# Side-chain replacements in a minibinder against a histidine phosphatase family protein

The target was a histidine phosphatase family protein from Bacillota, possibly a single domain of it.

Target sequence: MEDTIIYLIRHAETVDENGIRNTSEDSQMINEKEILSVQGEEQSKKLSENIELNNLDTIWSSSYTRAKATAKYIANTNNLPLNLDSNLNERKLGNLTELGEFMKDKKTRDPSQEQLLDREFKTSDGESAEETRQRMNKFFDKILKEYEGKRIAVISHRRFHKIFLTKLVRSK

Starting design, a 64-residue minibinder: MIIIRRIKGKSPEELAELIKQARSSSSKGKRLIIVIITFFKPNDDDDDDDDVDLEVIIIEIDDD

Structure prediction before any mutation:
């Protein structure tokens, strides 16, 4: 039986979502539509030329613009349709004022790891780490069942990756 | 068994070779191999040409 290989790829560089680039900077909606930078487009094209990613059986992406843009080059190189699954979307942070207050609840402001350790914390419009983990499990359960022994590319996001890693450590 | 290897600043050829080595290290049953790829912003890219710097984590999950 051949090994199953999942290439879990974080999207390439985006334009500055919250920095010098001036947009409304308002919430999750801006985050969902953030585009790749010129360097991010180049990063994505160069990655798609990697011989390791030349023999994929299927490719899946978050529905967010930056993930789709990253995945497009790999899909084209492999002559595959790009499949979208919102279960791969980044963890929604929701109400940033509430998040800021949570972070100011002192001692818990030590790095993003505190947000991962409190699996149930969420803002009023956001997701908890546990909710993100549950939709992540739904996606991978489907993919591993359908594509056993295959090579699968999955383009997603930073917090999604971090939650995935915590799942692996705990399962041991 | 879970084996984790963290690799930074690697070329395309190095990535393929590392995955090949990981696949050849076990002969028992099927495995799940997860290759986590992120784009690494180099500290100094004045001598690096067109290569994209990557951070790669390779995770092997064996059937126990």
């Amino acid at each position: 039986m051949e090994d199953t290989i999942i290439y879990l790829i974080r999207h390439a560089e985006t334009v500055d979502e919250n920095g010098i680039r001036n947009t409304s900077e308002d919430s999750q909606m801006i985050n969902e539509k953030e585009i790749l930078s010129v360097q991010g487009e180049e990063q994505s094209k160069k990655l798609s030329e990697n011989i390791e990613l030349n023999n994929l059986d299927t490719i899946w992406s978050s529905s967010y613009t930056r993930a789709k843009a990253t995945a497009k080059y790999i899909a084209n190189t492999n002559n595959l349709p790009l499949n979208l699954d919102s279960n791969l979307n980044e963890r929604k942070l929701g109400n940033l004022t509430e998040l800021g207050e949570f972070m100011k609840d002192k001692k818990t402001r030590d790095p993003s790891q505190e947000q991962l350790l409190d699996r149930e914390f969420k803002t009023s419009d956001g997701e908890s780490a546990e909710e993100t983990r549950q939709r992540m499990n739904k996606f991978f359960d489907k993919i591993l069942k359908e594509y056993e022994g295959k090579r699968i590319a999955v383009i997603s996001h930073r917090r999604f990756h971090k939650i995935f890693l915590t799942k692996l450590v705990r399962s041991k | 068994m879970i084996i984790i290897r963290r690799i930074k600043g690697k070329s395309p050829e190095e990535l393929a070779e590392l995955i090949k080595q990981a696949r050849s290290s076990s002969s028992k049953g099927k495995r799940l191999i997860i290759v986590i790829i992120t784009f690494f912003k180099p500290n100094d890219d004045d001598d690096d040409d067109d290569d994209v710097d990557l951070e790669v984590i390779i995770i092997e999950i064996d059937d126990d």

All structures and outcomes here were computed rather than measured, and real binding may differ.

The binder's second strand lay alongside target residues Thr4 to Arg10, joined by backbone hydrogen bonds from Arg31, Ile33, Val35 and Ile37. Between these, binder Leu32, Ile34 and Ile36 faced a nonpolar target surface that included Ile6, Leu8, Leu144 and Phe164. Binder Phe39 ended the strand, while the first helix rested against target Asn50 and Glu52. Each variant was made from the best design so far, and only improvements were carried forward.

## Valine 35 to glutamate, lysine 41 to methionine

In this variant, predicted target binding was greatly diminished. Binder Val35 had rested on target Tyr7, and Lys41 had formed a salt bridge with target Glu13. The variant could not be placed reliably. A new charge in the paired strand or the missing salt bridge could have been responsible.

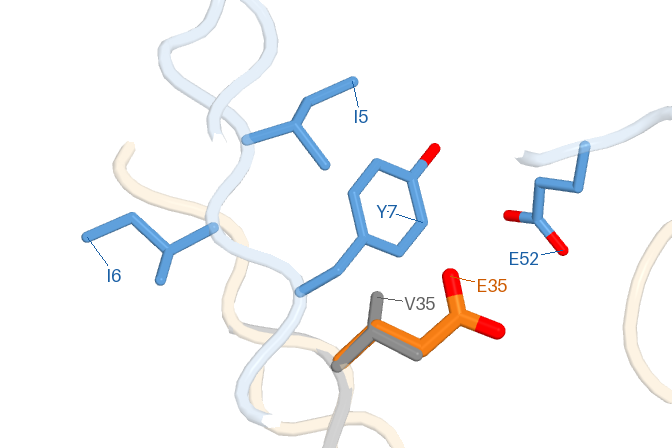
Valine 35 to glutamate near target Ile5, Tyr7 and Glu52, with the old side chain gray, the new one orange and target residues blue. Dashes in these pictures mark polar contacts in a single prediction; only those that persist from model to model count as bonds in the text.

## Leucine 32 to lysine, valine 35 to isoleucine

The predicted affinity conferred by these replacements roughly equalled that of the starting design, which was retained. Binder Ile35 preserved valine's contacts. Lys32 still touched target Leu144, plausibly through its hydrocarbon stem, but no longer Thr4 or Ile6, and binder Ile33 lost contact with target Ile5.

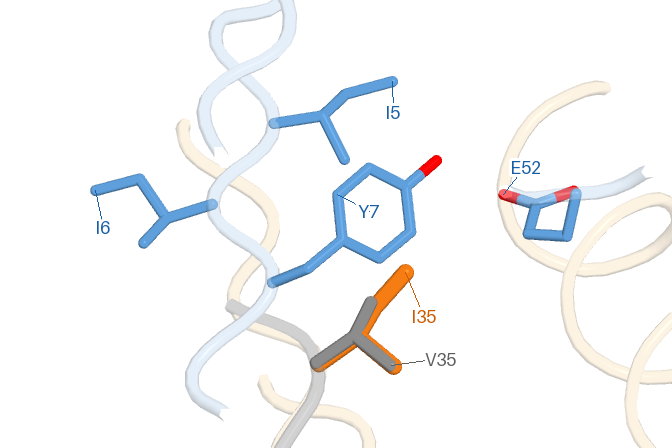
Valine 35 to isoleucine beside target Ile5, Ile6 and Tyr7.

## Leucine 15 to tyrosine, isoleucine 33 to histidine

Per the model, binding after these replacements moved downward. Binder Leu15 had lain against target Asn50 and Glu52, whereas tyrosine found no lasting partner. His33 kept isoleucine's contacts and added a hydrogen bond to target Asp3. The lost helix contacts may have outweighed that bond, although neither replacement was tested alone.

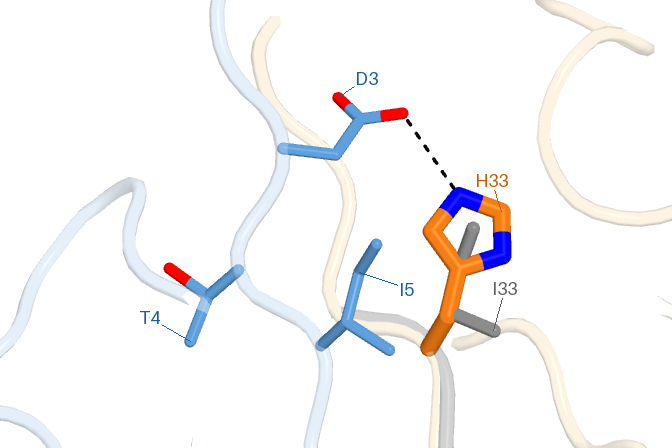
Isoleucine 33 to histidine beside target Asp3, Thr4 and Ile5.

## Leucine 15 to histidine, phenylalanine 39 to tyrosine

With this pair, computed target binding was diminished. Binder Phe39 had nestled among target His11, Ala12, Gln43 and Leu47. The variant's position was uncertain, so a poorly accommodated hydroxyl and a more polar helix contact both remained possible causes.

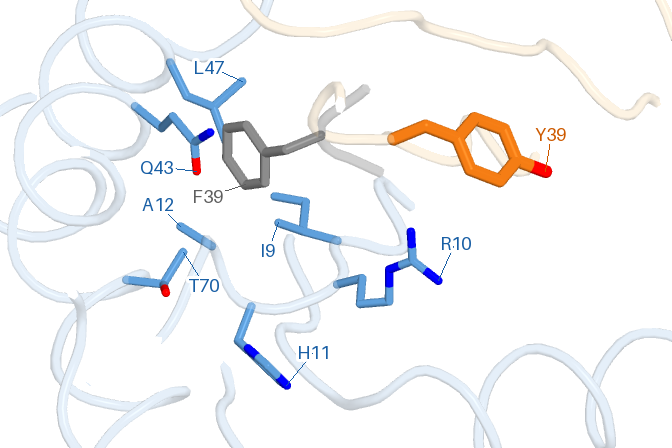
Phenylalanine 39 to tyrosine among target His11, Ala12, Gln43 and Leu47.

## Proline 12 to asparagine, phenylalanine 40 to methionine

The modelled affinity of this variant exceeded that of the starting design. Binder Pro12 had only grazed target Asn50, but asparagine packed against it and formed a hydrogen bond, as its amide allows. Met40 brushed target Gln43, where phenylalanine had made no consistent contact. The new hydrogen bond was a plausible but unisolated contributor. Both replacements were carried forward.

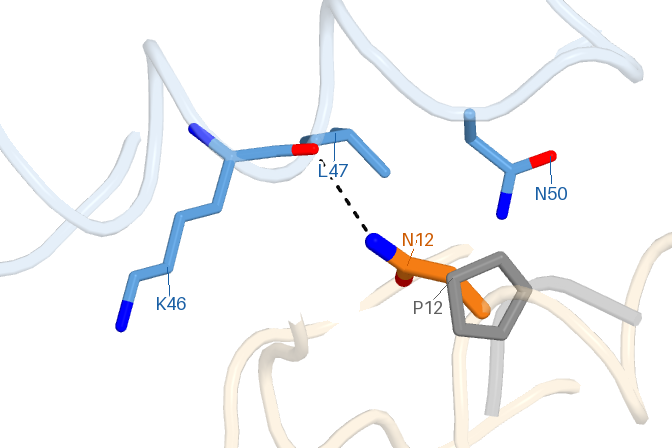
Proline 12 to asparagine near target Lys46, Leu47 and Asn50.

## Leucine 32 to asparagine, isoleucine 37 to valine

Relative to the best design so far, predicted binding moved sharply downward, and no dependable complex emerged. Binder Leu32 had contacted target Thr4, Ile6 and Leu144, and Ile37 had covered target Ile9. Both replacements removed nonpolar surface, which may have loosened the strand at both ends.

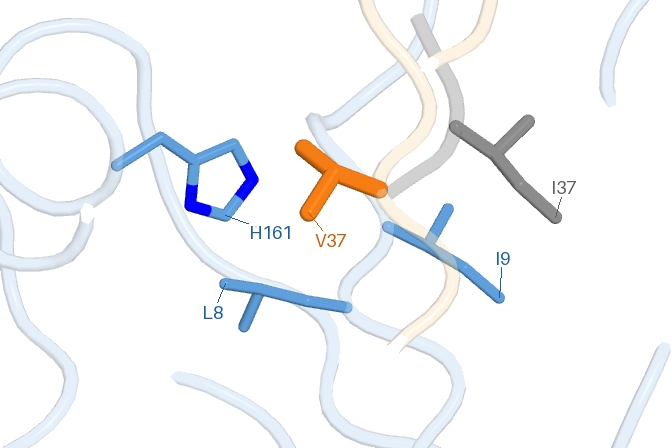
Isoleucine 37 to valine near target Leu8, Ile9 and His161.

## Isoleucine 33 to leucine, isoleucine 34 to lysine

In this variant, expected target binding was greatly diminished. Binder Ile33 had packed against target Asp3 and Ile5, and Ile34 against target Phe164. The new contacts could not be established. A charge facing the aromatic ring seemed the likelier problem, though the pair alone could not show this.

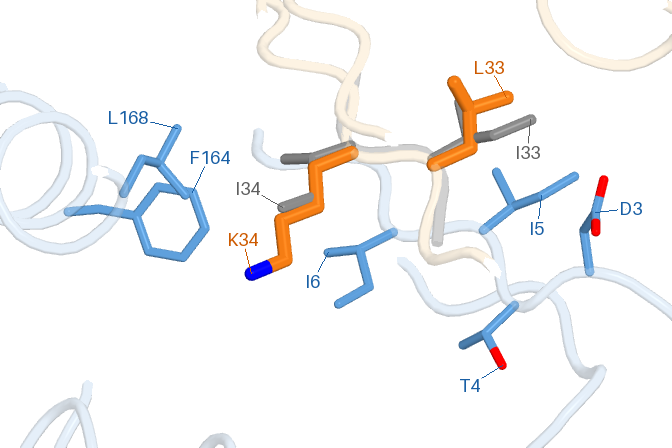
Isoleucine 33 to leucine and isoleucine 34 to lysine near target Asp3, Ile5 and Phe164.

## Phenylalanine 39 to glutamate

The predicted affinity conferred by glutamate trailed that of the best design so far. The ring's packing gave way to a glancing contact with target Arg10, and binder Val52 lost target Gln43 and Lys46. A new salt bridge from binder Arg23 to target Glu2 did not compensate. The site apparently preferred a broad nonpolar ring to a carboxylate.

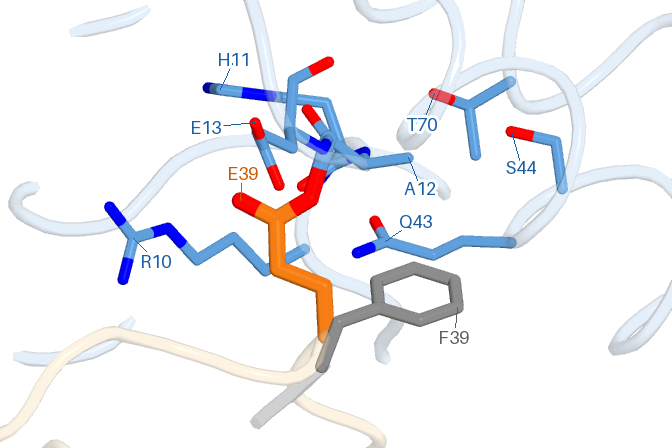
Phenylalanine 39 to glutamate near target Arg10, His11, Ala12 and Gln43.

## Phenylalanine 39 to serine, aspartate 50 to asparagine

Per the model, binding after these replacements moved downward. Binder Ser39 made no persistent contact, probably being too short to fill the ring's place. Binder Asn50 engaged target Lys46 more fully than aspartate had, but binder Val52 again lost its packing.

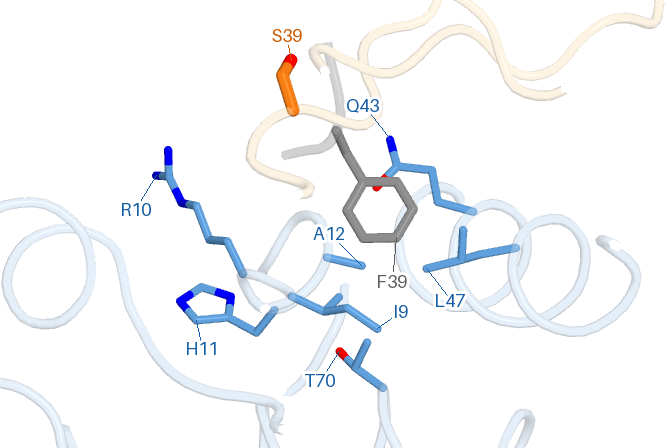
Phenylalanine 39 to serine among target His11, Ala12, Gln43 and Leu47.

## Isoleucine 3 to threonine, aspartate 49 to glutamate

With this pair, predicted target binding was enhanced, and both replacements were kept. Binder position 3 had no regular target contact before or after, and Glu49 gave up aspartate's backbone hydrogen bond to target Lys46. Binder Lys41 gained a salt bridge with target Glu17, but contacts at the replaced positions did not explain the improvement.

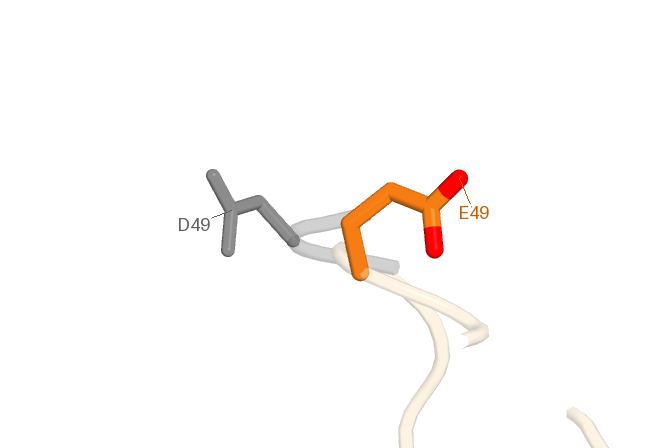
Aspartate 49 to glutamate, with the old binder laid onto the new pose and no target residue near enough to draw.

## Isoleucine 34 to lysine

The computed affinity conferred by lysine fell far behind that of the best design so far, and the binder had no reliable placement. This replacement was thus damaging on its own, probably because it put a charge where isoleucine had met the nonpolar ring of target Phe164.

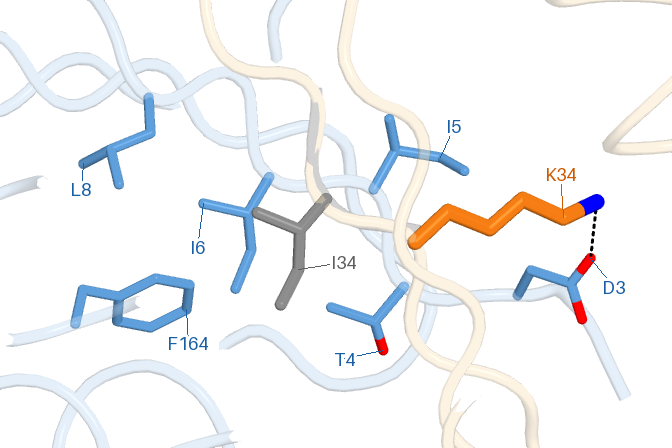
Isoleucine 34 to lysine near target Ile6, Leu8 and Phe164.

## Leucine 32 to lysine, phenylalanine 39 to glutamate

Modelled binding after these replacements moved steeply downward, leaving the complex unresolved. In earlier designs, binder Lys32 had been tolerated alongside Ile35, and Glu39 had caused a smaller loss. Weakening the packing near target Ile6 and Leu47 at once may have left too little to hold the strand.

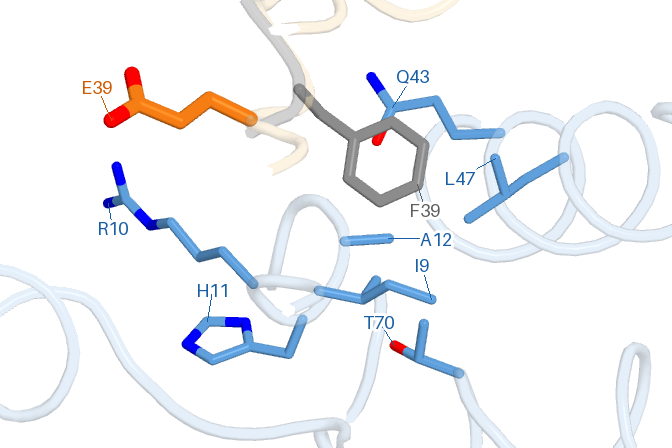
Phenylalanine 39 to glutamate among target His11, Gln43, Leu47 and Thr70.

## Arginine 23 to glutamate, glycine 29 to leucine

In this variant, predicted target binding was diminished. Binder Arg23 had packed against target Ile5 and Arg151, despite the latter's like charge, and formed a salt bridge with target Glu52. Glutamate instead set a negative charge beside Glu52, a likely penalty. Leu29, like glycine, only skimmed target Met1. Elsewhere, binder Glu49 gained a backbone hydrogen bond to target Lys46, while binder Lys41 lost its bridge to target Glu17.

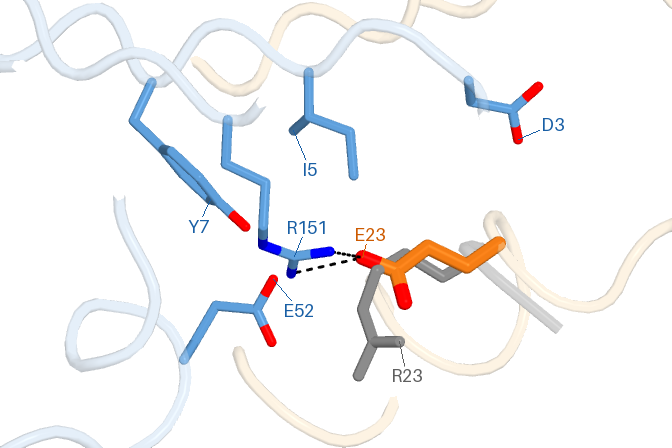
Arginine 23 to glutamate near target Ile5, Glu52 and Arg151.

## Leucine 32 to tyrosine, isoleucine 36 to leucine

The expected affinity of this variant about equalled that of the best design so far, which was retained. Binder Leu36 met target Leu8, Phe164 and Leu165, as isoleucine had. Tyr32 kept target Thr4 and Leu144 but released Ile6, which binder Ile34 picked up. Binder Arg31 lost a backbone hydrogen bond to target Asp3, yet the nonpolar surface stayed covered, which may explain the tolerance.

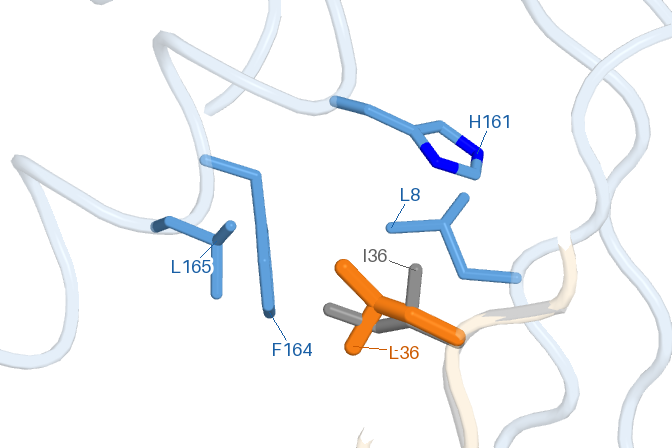
Isoleucine 36 to leucine beside target Leu8, Phe164 and Leu165.

## Phenylalanine 39 to glutamine, methionine 40 to leucine

Per the model, binding after these replacements moved downward. Binder Gln39 reached target Gln43 and Leu47 but not His11 or Ala12, and binder Ile36 lost target Phe164. Leu40 touched target Gln43 as lightly as methionine had, making the missing ring the more probable cause.

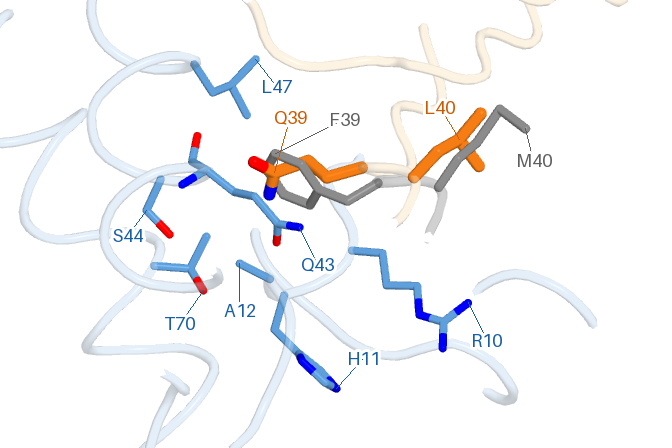
Phenylalanine 39 to glutamine and methionine 40 to leucine near target His11, Gln43 and Leu47.

## Valine 35 to proline

With proline, predicted target binding was enhanced, and the replacement was kept. Lacking an amide hydrogen, binder Pro35 lost valine's backbone bond to target Ile6, but it kept the bond to Leu8 and packed against Ile5 as well as Tyr7. Binder Leu15 gained contact with target Glu52, and binder Ile57 with target Leu168. Binder Arg23 left target Ile5 and Glu52 for a salt bridge with Asp3, while binder Asn12 lost a bond to the backbone of target Lys46. The added packing, and perhaps proline's rigidity, may have outweighed these losses.

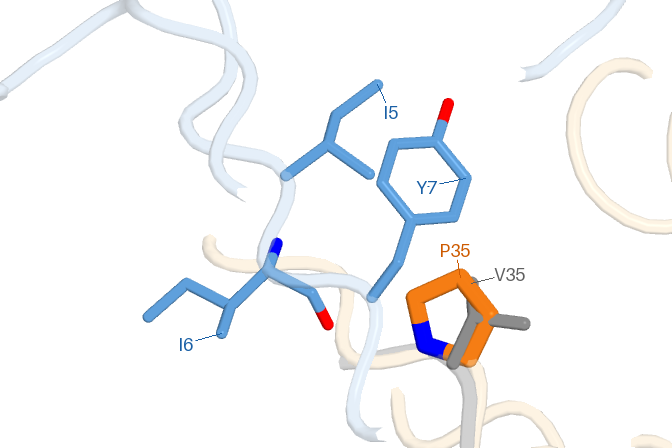
Valine 35 to proline beside target Ile5, Ile6 and Tyr7.

## Isoleucine 19 to leucine, leucine 32 to methionine

The predicted affinity conferred by this pair trailed that of the best design so far. In the binder's helix, Leu19 added target Tyr7 and Ala16 reached target Glu52. Along its strand, however, Met32 lost target Thr4, Ile33 lost target Ile5, and Ile36 lost target Phe164. The helix's gains seemingly did not repay the strand's losses.

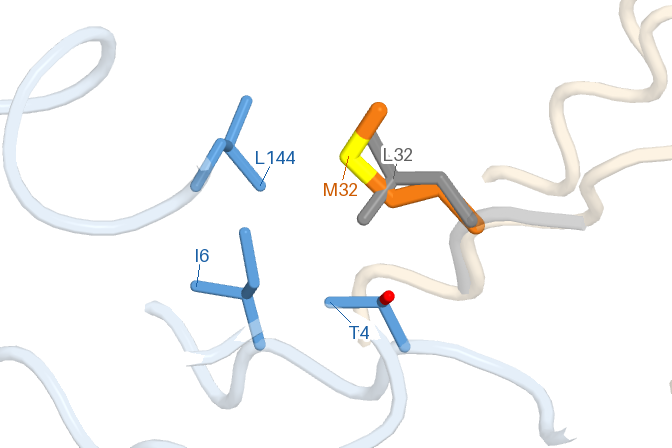
Leucine 32 to methionine beside target Thr4, Ile6 and Leu144.

## The final design

The best design overall combined isoleucine 3 to threonine, proline 12 to asparagine, valine 35 to proline, phenylalanine 40 to methionine and aspartate 49 to glutamate. It was predicted to bind far better than the start, with a confidently modelled interface.

Final sequence: MITIRRIKGKSNEELAELIKQARSSSSKGKRLIIPIITFMKPNDDDDDEDDVDLEVIIIEIDDD

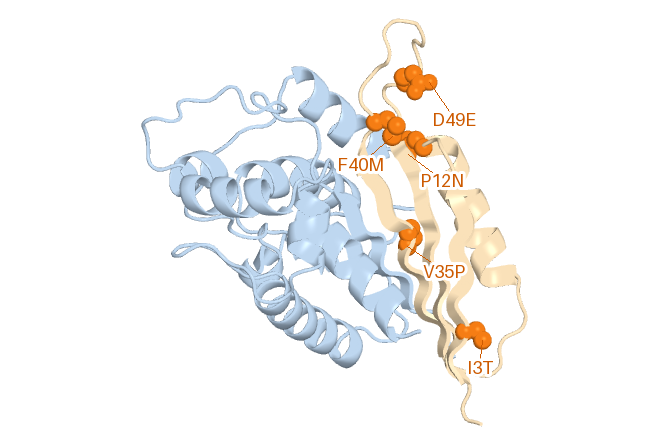
The final complex, with the target pale blue, the binder pale orange and side chains that differ from the start as orange spheres.

## What this target wants from a binder

The predictions favored a binder strand paired with target Thr4 to Arg10 and supported by nonpolar side chains at binder positions 32, 34 and 36. Leucine served well at 32, although lysine and tyrosine were tolerated in particular pairings. Isoleucine suited 34, and isoleucine or leucine suited 36. At 35, proline was preferred to valine despite costing a backbone hydrogen bond. Position 39 favored phenylalanine, as every variant that replaced it fared worse.

On the binder's helix, the favored arrangement had Asn12 bonded to target Asn50, aliphatic residues at 15 and 19 against target Glu52, and arginine at 23 near the target's acidic groups, though these were only ever changed in pairs. The predictions argued against lysine at 34, small or polar residues at 39 and, less directly, glutamate at 23 or 35 or the loss of packing at both ends of the strand together.